Reshaping an antibody against an ABM domain

The target is an ABM domain-containing protein from Alphaproteobacteria, and the sequence shown may be a single domain of it. The site is mostly helical, with strand and loop residues at its edges. The binder is an antibody Fv. All structures and rankings here are computed, and no experiment supports them.

Target: MLDELKVKLKKMEIKMPVLMVRGDVEDFDRWREVFDENAGARTAHGCQRVRRFRSTENPNHLLILFDWDTEENAKAFSASPQLARTQAKAGILPGRETAFFEEF

Starting design: VH: QVQLVQSGAEMKKPGSSVKVSCKASGGTLSEYIVDWVRQAPGQGLEWMGGIYVPWDYTKYAEKFQGRLTITADRATNTAYMELSSLRFEDTAIYYCARIYYGYSEDEYEEYWGQGTLVTVSS VL: DIVMTQSPLSLPVTPGEPASISCRSNQSIDDKYSLSDVNWYLQRPGQSPQVLIYFISDRFPGVPDRFSGSGSGTDFTLKISRVEAEDVGVYYCMQEKNNVKTFGPGTKVDIK

Computed backbone of the complex, before any changes:
């Protein structure tokens, strides 16, 4: 009985969408400071985990994976004027790549 | 220069639907937010909803939820709003606006269409 | 829901004198982690609205420096340091919070 309930809850486990962002920044240290300051806002709006990667050939080229509770919340956050302001302050360059993935 | 050109005035009956277009010329919609704002005769501005075109993410004011649909067609650089179950109080000028926040503070863009009069009458 | 008020609703002005328009929201822009912002718009008679101020205090390109915006929390102000005849129209504040936008009721500015 209890074990059957545990199996049902595990089968109902929702896989979190992953937003991938890859692009260039003007200055890594400035970007990092601004990015870290924005962590509370991301978490409050549904971001669950962040994994950050830096190109070994170009230290200003970044890959970031954001685990979100829902795709809807990730899209809503992406459309906000505050995120746009934060991105401008952080020195994010145009031409970044974004896509949604699911972990398997 | 970017211009937003809206479709022409519409005469509609109660219970019908209207679809208003908003075409960007001299630019694109693919990186932008497109808002729809209406103004009833003698009244102020009322935000209806908008679309963040990169993700086709829409948000609607609560009072229009269920009868307003906003879409964008990247191939034609045209955004649309469709309002169903029209009532007399939906008589208004309907505006579109295109917004780009930019990657720096001096890159902000906001352009408005000329407005589309929709008249709902028997 | 966001509720915006403006004061005054009607503002007769004399050219060359300063003017001030207040906007108040029932929801603070300073709420921790909220995605919120405030803009100001002018609608001249027979025209589409135009943005004057975005992000509380930034002037849109081409807007004269006699226009300035300020505020925080729930209280925001648009100031015109020296009113000109071309400044006639209806001024709206607008708050965006969590992707929902709400305009104030407008302040009609007319020459005395």
């Amino acid at each position: 009985m209890l074990d059957e309930l545990k199996v049902k809850l595990k089968k109902m486990e929702i896989k979190m969408p992953v937003l991938m962002v890859r692009g260039d920044v003007e200055d890594f240290d400035r970007w990092r400071e601004v990015f870290d300051e924005n962590a509370g806002a991301r978490t409050a709006h549904g971001c669950q985990r962040v994994r950050r990667f830096r190109s070994t050939e170009n230290p200003n080229h970044l890959l970031i994976l954001f685990d979100w509770d829902t795709e809807e919340n990730a899209k809503a956050f992406s459309a906000s004027p505050q995120l746009a302001r934060t991105q401008a302050k952080a020195g994010i360059l145009p031409g970044r790549e974004t896509a949604f993935f699911e972990e398997f | 220069q970017v211009q937003l050109v809206q479709s022409g005035a519409e005469m509609k009956k109660p219970g019908s639907s209207v679809k208003v277009s908003c075409k960007a010329s001299g630019g694109t919609l693919s990186e932008y937010i497109v808002d729809w704002v209406r103004q009833a005769p003698g009244q102020g501005l009322e935000w209806m909803g908008g679309i963040y075109v990169p993700w086709d993410y829409t948000k609607y004011a609560e009072k229009f939820q269920g009868r307003l649909t906003i879409t964008a067609d990247r191939a034609t650089n045209t955004a649309y709003m469709e309002l169903s179950s029209l009532r007399f109080e939906d008589t208004a000028i309907y505006y579109c606006a295109r917004i780009y926040y930019g990657y720096s503070e001096d890159e902000y863009e906001e352009y408005w269409g000329q407005g589309t009069l929709v008249t709902v009458s028997s | 829901d966001i509720v915006m008020t403006q004061s005054p609703l009607s503002l007769p002005v004399t050219p060359g004198e300063p003017a001030s328009i207040s906007c108040r929201s029932n929801q603070s822009i300073d709420d921790k982690y909220s995605l919120s912002d405030v803009n100001w718009y002018l609608q001249r008679p027979g025209q589409s609205p135009q943005v004057l101020i975005y992000f509380i205090s930034d002037r849109f390109p081409g807007v004269p420096d006699r226009f300035s915006g300020s505020g925080s929390g729930t209280d925001f102000t648009l100031k015109i340091s020296r009113v000109e005849a071309e400044d006639v129209g209806v001024y709206y504040c607008m708050q965006e919070k969590n992707n929902v936008k709400t305009f104030g009721p407008g302040t009609k500015v007319d020459i005395k």

H: and L: mark the binder's heavy and light chains, and unprefixed residues belong to the target. Numbering runs sequentially along each chain. Each step is made on the baseline, the best design so far, and compared with it.

What does L:Tyr33Leu/L:Ser36Gly/L:Asp37Glu do to the starting design?

Result: The ranking holds about level, and the baseline stays. In CDR-L1, L:Tyr33 lies against Gly40, Ala41 and Ala44, with a backbone hydrogen bond to His45. Leucine keeps only Gly40, suggesting that this patch contributes little. The glutamate meets Pro81 as the aspartate did.

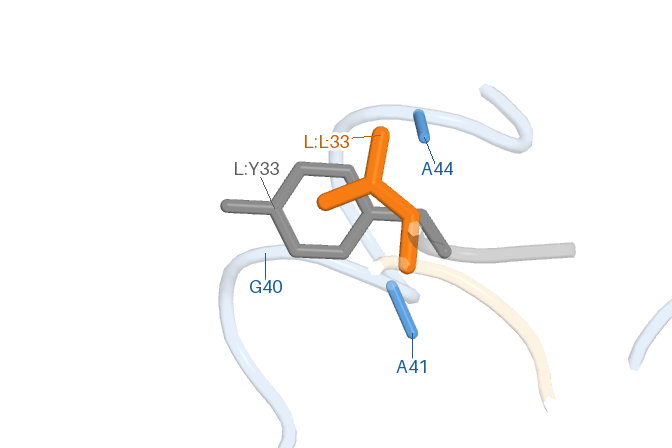
L:Tyr33Leu beside Gly40, Ala41 and Ala44, with the old side chain gray, the new one orange and target residues blue. The close-ups each come from a single predicted structure, whose polar contacts are dashed; a bond that most other predictions lack is treated as absent in the text.

How does H:Tyr52Glu/H:Tyr57Val fare in CDR-H2?

Result: It ranks far lower. H:Tyr52 covers Ser78 and Ala79, and H:Tyr57 covers Glu72, Lys75 and Ala76. The variant cannot be placed reliably on the target. A carboxylate and a short branched side chain probably make poor substitutes for broad rings on this helix.

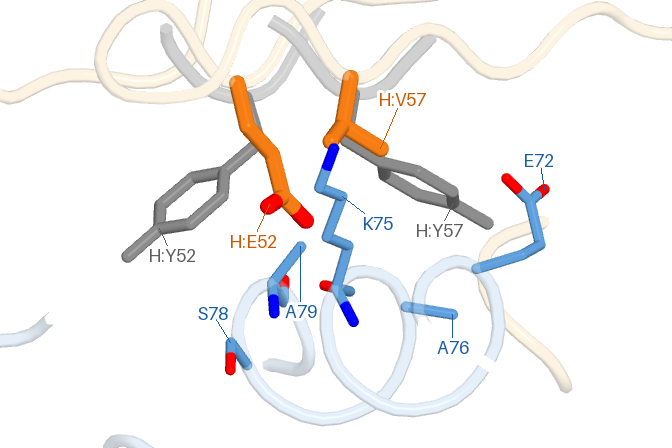
H:Tyr52Glu/H:Tyr57Val, overlaid on the earlier pose, with Glu72, Lys75, Ala76, Ser78 and Ala79.

What follows from H:Tyr101Arg/L:Ser36Asn/L:Phe55Leu?

Result: The swaps are predicted to weaken binding. In CDR-H3, arginine keeps the tyrosine's contacts with Pro81 and Ala84, loses Ser80 and hydrogen-bonds to the Ala79 backbone. L:Asn36 adds a backbone bond to Gln82. But leucine only grazes Pro81, where L:Phe55 rested on both Pro81 and Arg85. The new bonds may not repay the lost aromatic packing.

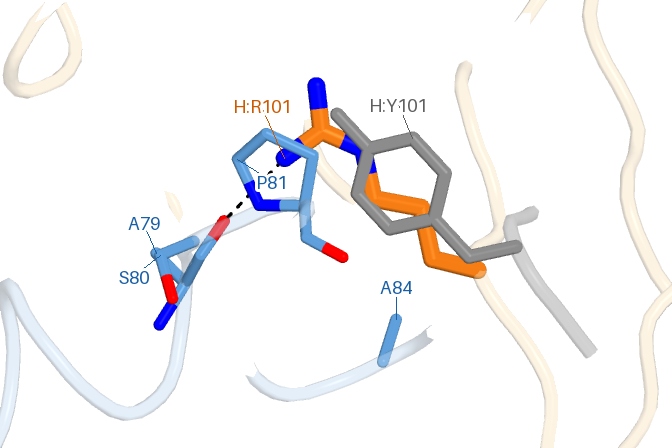
H:Tyr101Arg with Ala79, Ser80, Pro81 and Ala84.

And H:Tyr101Arg/H:Ser104Gly/L:Tyr33Val?

Result: This also ranks lower. Valine preserves the contacts of L:Tyr33, and H:Gly104 skims Ala88 as serine did. Arginine behaves as before, and in both steps L:Asn99 stops packing against Ala76. The shared arginine is a suspect, perhaps because it brings positive charge near Arg85, though it is never tested alone.

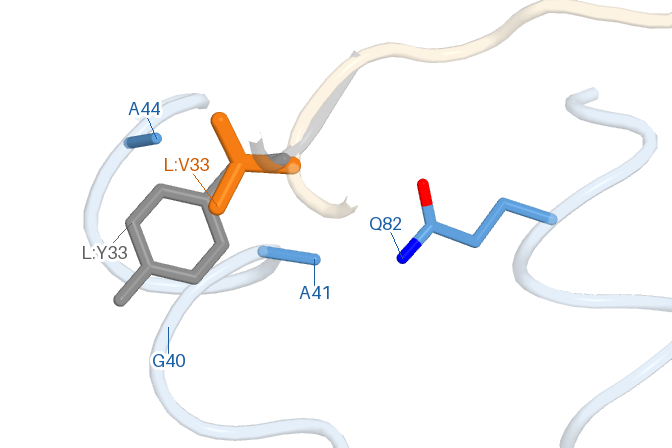
L:Tyr33Val with Gly40, Ala41, Ala44 and Gln82.

Where does H:Tyr103Ala/L:Tyr33Phe/L:Phe55Ile land?

Result: It ranks lower. Alanine gives up the tyrosine's contact with Pro94. L:Phe33 keeps its packing but lacks the bond to His45, and L:Ile55 retains Arg85 while losing Pro81. Any of these losses could contribute.

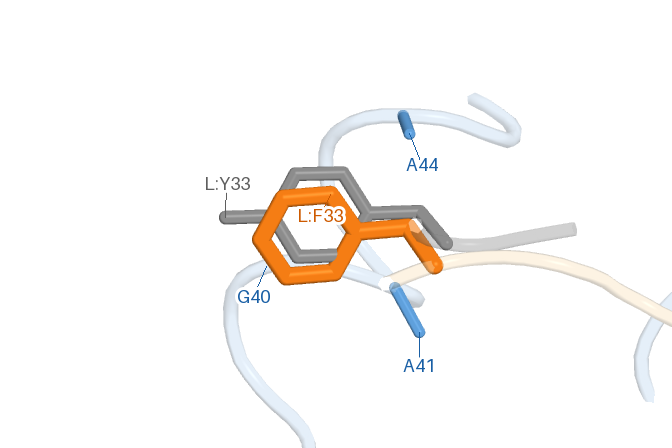
L:Tyr33Phe with Gly40, Ala41 and Ala44.

What happens with H:Tyr57Trp/H:Asp106Glu/H:Tyr108Asp?

Result: The variant ranks higher and becomes the baseline. Tryptophan keeps the tyrosine's partners, extends to Ala79 and hydrogen-bonds to Glu72. Its larger ring plausibly suits a helix face left open by small alanines. The CDR-H3 swaps make no lasting target contact, but could still share the credit.

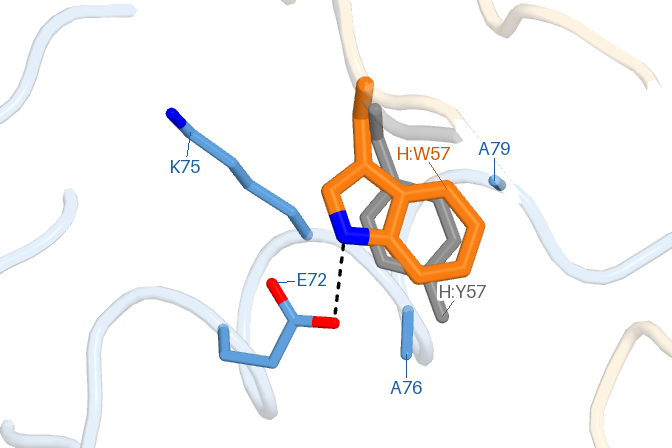
H:Tyr57Trp with Glu72, Lys75, Ala76 and Ala79.

How does H:Leu29Ile/H:Tyr103Ile compare?

Result: It is predicted to strengthen binding, and both swaps are carried forward. Position H:29 stays out of contact. H:Ile103 leaves the tyrosine's place on Leu93 and Pro94 and only brushes Glu26, Arg30, Ala88 and Lys89.

The gains appear elsewhere: H:Glu31 settles against Pro94, H:Trp55 hydrogen-bonds to Thr98, and H:Lys59 forms a salt bridge with Glu72, which loses its bond to H:Trp57. The swaps may help by letting neighboring loops seat differently.

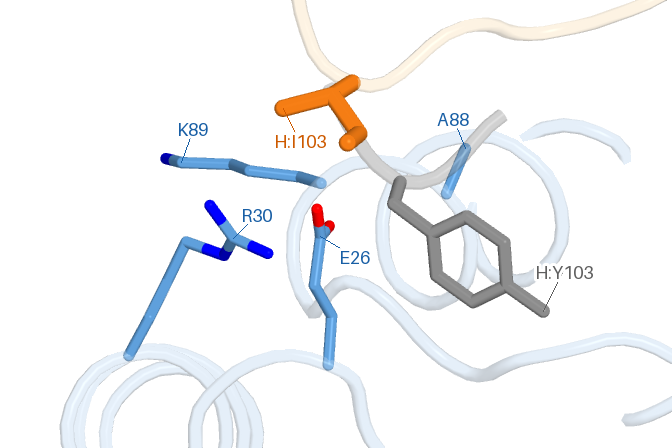
H:Tyr103Ile with Glu26, Arg30, Ala88 and Lys89, the old binder overlaid on the new pose.

What comes of H:Ile103Tyr/H:Glu105Pro/L:Lys101Ala?

Result: The design ranks lower. The restored tyrosine leans on Arg30 and Lys89, while proline removes the salt bridge from H:Glu105 to Arg85. L:Tyr54 picks up a hydrogen bond to that arginine, and L:101 remains clear of the target. Either heavy-chain swap might account for the drop.

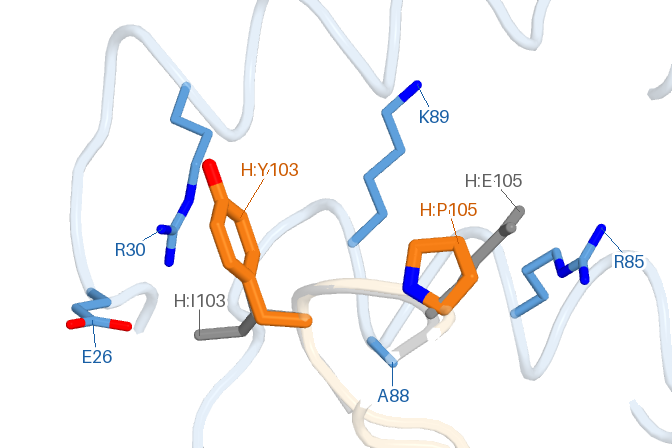
H:Ile103Tyr/H:Glu105Pro with Glu26, Arg30, Arg85, Ala88 and Lys89.

Suppose two original tyrosines return, with H:Trp57Tyr/H:Ile103Tyr?

Result: Predicted binding weakens. H:Tyr57 touches the same residues as tryptophan and bonds to Glu72. H:Tyr103 meets Gly91 and makes a backbone bond to Arg30. These contacts do not explain the decline, although it agrees with the earlier gains involving these positions.

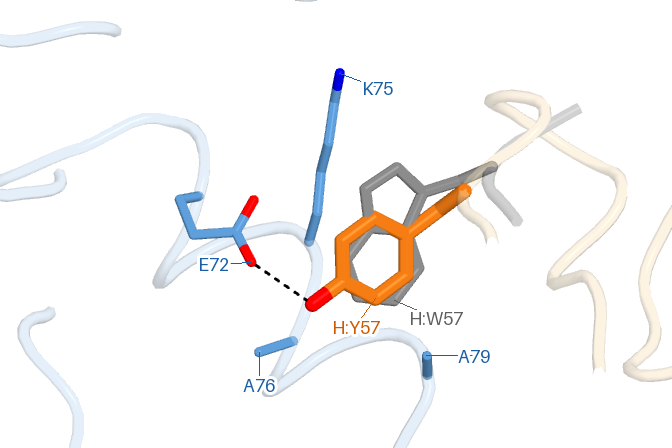
H:Trp57Tyr with Glu72, Lys75, Ala76 and Ala79.

How does CDR-H3 take H:Tyr101Glu/H:Gly102Pro/H:Ile103Val?

Result: The variant ranks lower. Its pose shifts, and glutamate abandons the tyrosine's seat on Ala84 and Arg85. Proline now packs against Ala84 and Ala88, and valine against Gln87, Ile92 and Arg96. Meanwhile H:Glu31 loses its contact with Pro94, its hydrogen bond to the Gly95 backbone and its salt bridge with Arg96. That may outweigh the new packing.

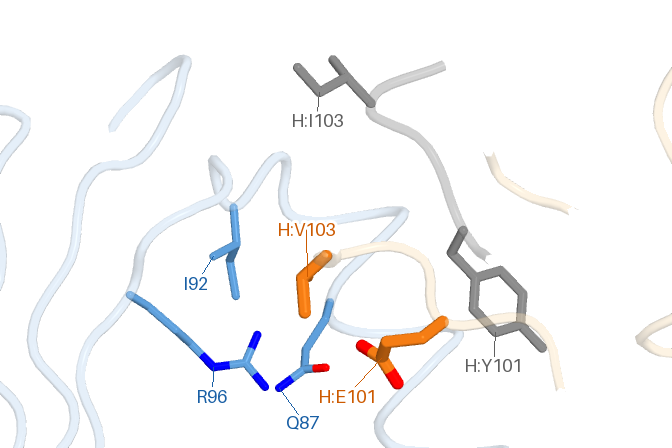
H:Ile103Val/H:Tyr101Glu with Gln87, Ile92 and Arg96, the old binder overlaid on the new pose.

What is the effect of H:Glu110Tyr/L:Tyr33Asp?

Result: It ranks far lower. Neither residue at H:110 holds a target contact. Aspartate gives up the tyrosine's packing on Ala44 and scarcely reaches His45, while Glu72 trades its salt bridge with H:Lys59 for a bond to H:Trp57. These modest changes leave so large a fall unexplained.

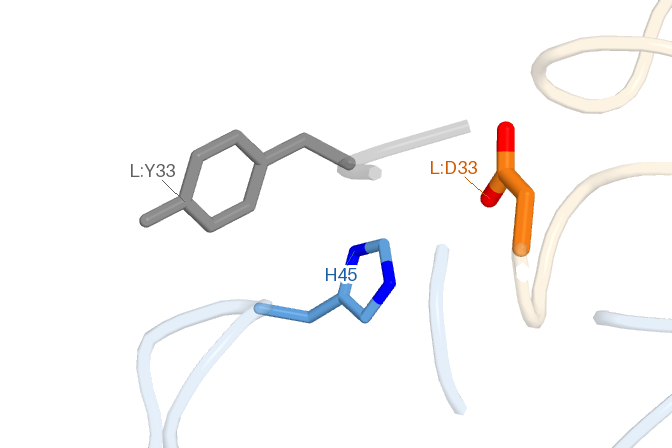
L:Tyr33Asp with His45, the old binder overlaid on the new pose.

What about H:Glu31Val/H:Tyr52His?

Result: These swaps are predicted to weaken binding. Valine in CDR-H1 can neither pair with Arg96 nor accept the Gly95 hydrogen bond, and it loses Pro94 too. The smaller histidine ring keeps Ala79 but lets go of Ser78. The H:Trp55 bond to Thr98 and the H:Lys59 salt bridge also disappear, so the cost seems spread across both loops.

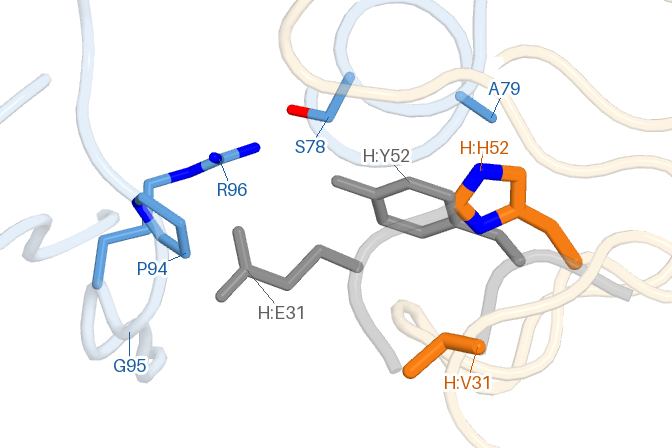
H:Tyr52His/H:Glu31Val with Ser78, Ala79, Pro94, Gly95 and Arg96.

Where does H:Trp57Ala/H:Tyr101Asp leave the design?

Result: It ranks far lower. No dependable pose emerges once the rings over Glu72, Lys75, Ala76 and Ala79 and over Ala84 and Arg85 are gone. Aspartate might seem a natural partner for Arg85, but these short side chains probably leave too much of the helices uncovered.

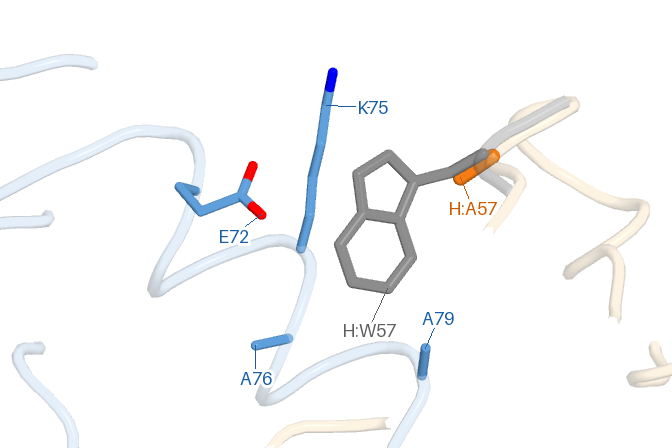
H:Trp57Ala, overlaid on the earlier pose, with Glu72, Lys75, Ala76 and Ala79.

How does the model respond to H:Ile33Met/H:Gly102Asp?

Result: It predicts much weaker binding. Methionine only skims Ala79, where isoleucine sat snugly. Aspartate loses the glycine's faint contact with Ala88 and Lys89, and H:Glu31 again detaches from the Pro94 to Arg96 loop. Glycine may allow a backbone shape or a close approach that a side chain obstructs.

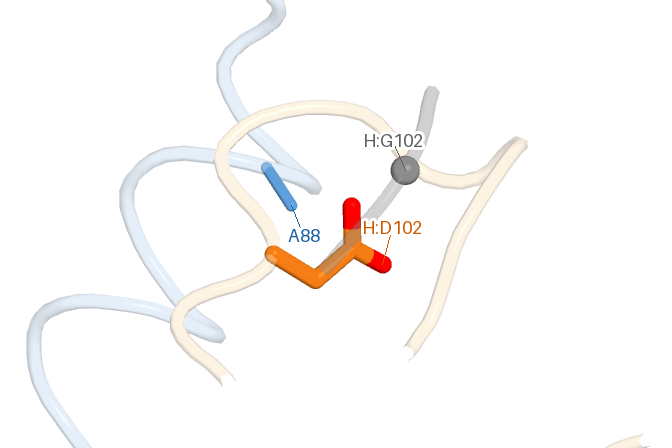
H:Gly102Asp with Ala88, the old binder overlaid on the new pose.

What does H:Gly102Val/L:Ser34Thr/L:Glu96Ser bring?

Result: This variant ranks far lower as well. Valine merely brushes Ala88, and threonine, like serine, hardly meets His45. In CDR-L3, L:Ser96 loses the glutamate's packing on Pro81. H:Glu31 detaches once more, so the trouble accompanies rigid, charged and greasy replacements of H:Gly102 alike.

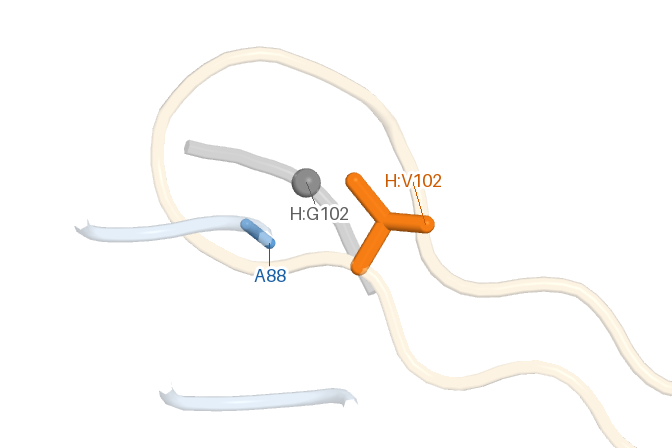
H:Gly102Val with Ala88.

How does H:Glu31Ser/H:Ile103Val/L:Leu35Phe perform?

Result: It ranks lower. L:Phe35 adds Ala76 to the leucine's contacts with His45, Phe77 and Ser80, and valine mirrors the light touch of H:Ile103. Serine, short and uncharged, only just reaches Arg96. Losing the glutamate's hold on that loop is the likeliest cost.

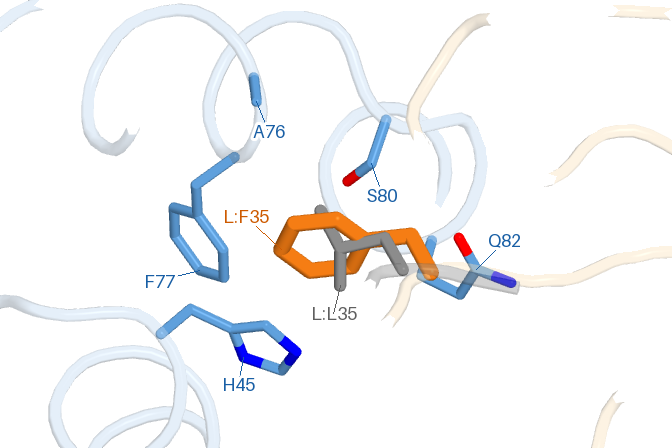
L:Leu35Phe with His45, Ala76, Phe77, Ser80 and Gln82.

What happens under H:Glu31Val/H:Gly102Gln/H:Ile103Trp?

Result: Predicted binding weakens sharply. H:Val31 again makes no lasting contact. For all their bulk, glutamine only grazes Ala88, and tryptophan Arg30 and Ala88. H:Tyr101 slips off Arg85, and H:Lys59 loses Glu72. The extra volume seems to disturb the fit without finding a pocket.

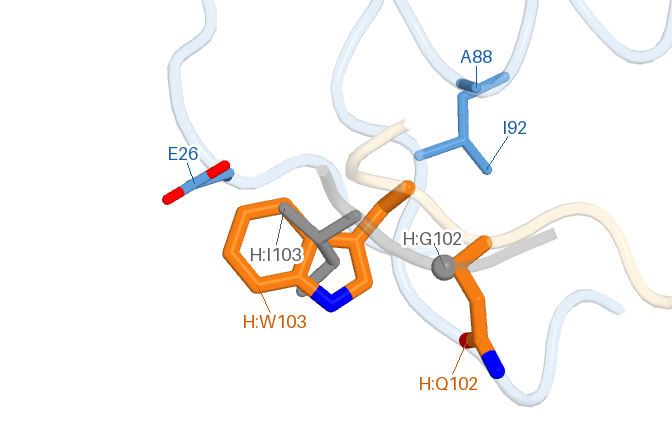
H:Ile103Trp/H:Gly102Gln with Glu26, Ala88 and Ile92, the old binder overlaid on the new pose.

And what of H:Glu105Pro/H:Glu110Tyr/L:Tyr33Asp?

Result: It ranks higher and becomes the baseline. Proline gives up the salt bridge to Arg85, and L:Asp58 loses its own bridge to that residue. In exchange, H:Tyr32 packs against Ala79 and hydrogen-bonds to the backbone of Ala79 and Ser80. L:Asp33 leaves the tyrosine's place on Ala44 and bonds to His45, while H:Tyr110 stays out of contact.

Without the proline, the other two swaps rank far lower, so H:Glu105Pro makes the difference here, perhaps by constraining CDR-H3. Yet it also appears in a lower-ranked variant with H:Tyr103, so its benefit may depend on its companions.

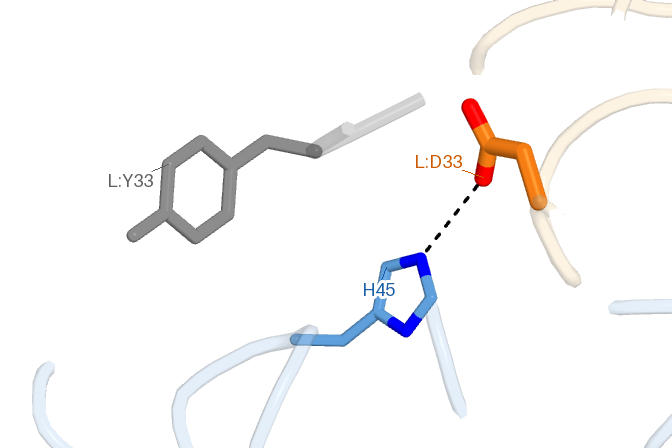
L:Tyr33Asp with His45, the old binder overlaid on the new pose.

This design is the best overall. It ranks far higher than the start, and its interface is modelled with confidence. It carries H:Leu29Ile/H:Tyr57Trp/H:Tyr103Ile/H:Glu105Pro/H:Asp106Glu/H:Tyr108Asp/H:Glu110Tyr/L:Tyr33Asp.

Final design: VH: QVQLVQSGAEMKKPGSSVKVSCKASGGTISEYIVDWVRQAPGQGLEWMGGIYVPWDWTKYAEKFQGRLTITADRATNTAYMELSSLRFEDTAIYYCARIYYGISPEEDEYYWGQGTLVTVSS VL: DIVMTQSPLSLPVTPGEPASISCRSNQSIDDKDSLSDVNWYLQRPGQSPQVLIYFISDRFPGVPDRFSGSGSGTDFTLKISRVEAEDVGVYYCMQEKNNVKTFGPGTKVDIK

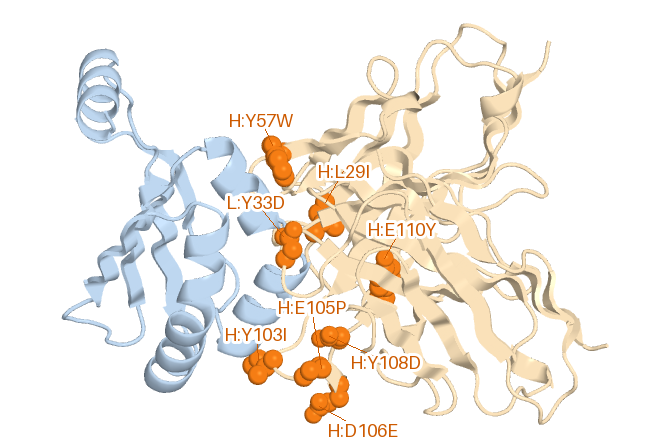
The final complex, with the target pale blue, the binder pale orange and the side chains that differ from the start as orange spheres.

So what does this target want from a binder? The predictions favor broad aromatic cover over the helical stretch from Glu72 to Arg85. H:Trp57, H:Tyr52, H:Tyr32, H:Tyr101 and L:Phe55 supply it, and H:Trp55 extends it to Leu19, Thr98 and Phe100. H:Ile33 on Ala79, L:Leu35 on His45 and Ala76, and L:Glu96 on Pro81 fill in the packing.

Around that core, they favor complementary polar partners: H:Glu31 for Gly95 and Arg96, H:Lys59 for Glu72, H:Asp108 for Arg85 and, alongside H:Pro105, L:Asp33 for His45. In CDR-H3 they favor keeping H:Gly102, whose backbone bonds to Arg85 in the final model, with a medium aliphatic residue, isoleucine, at H:103.

Since every swap comes in a group, these preferences are inferences. The predictions argue against small or charged replacements for the central aromatics, any side chain at H:102, a large ring at H:103 and losing the glutamate at H:31.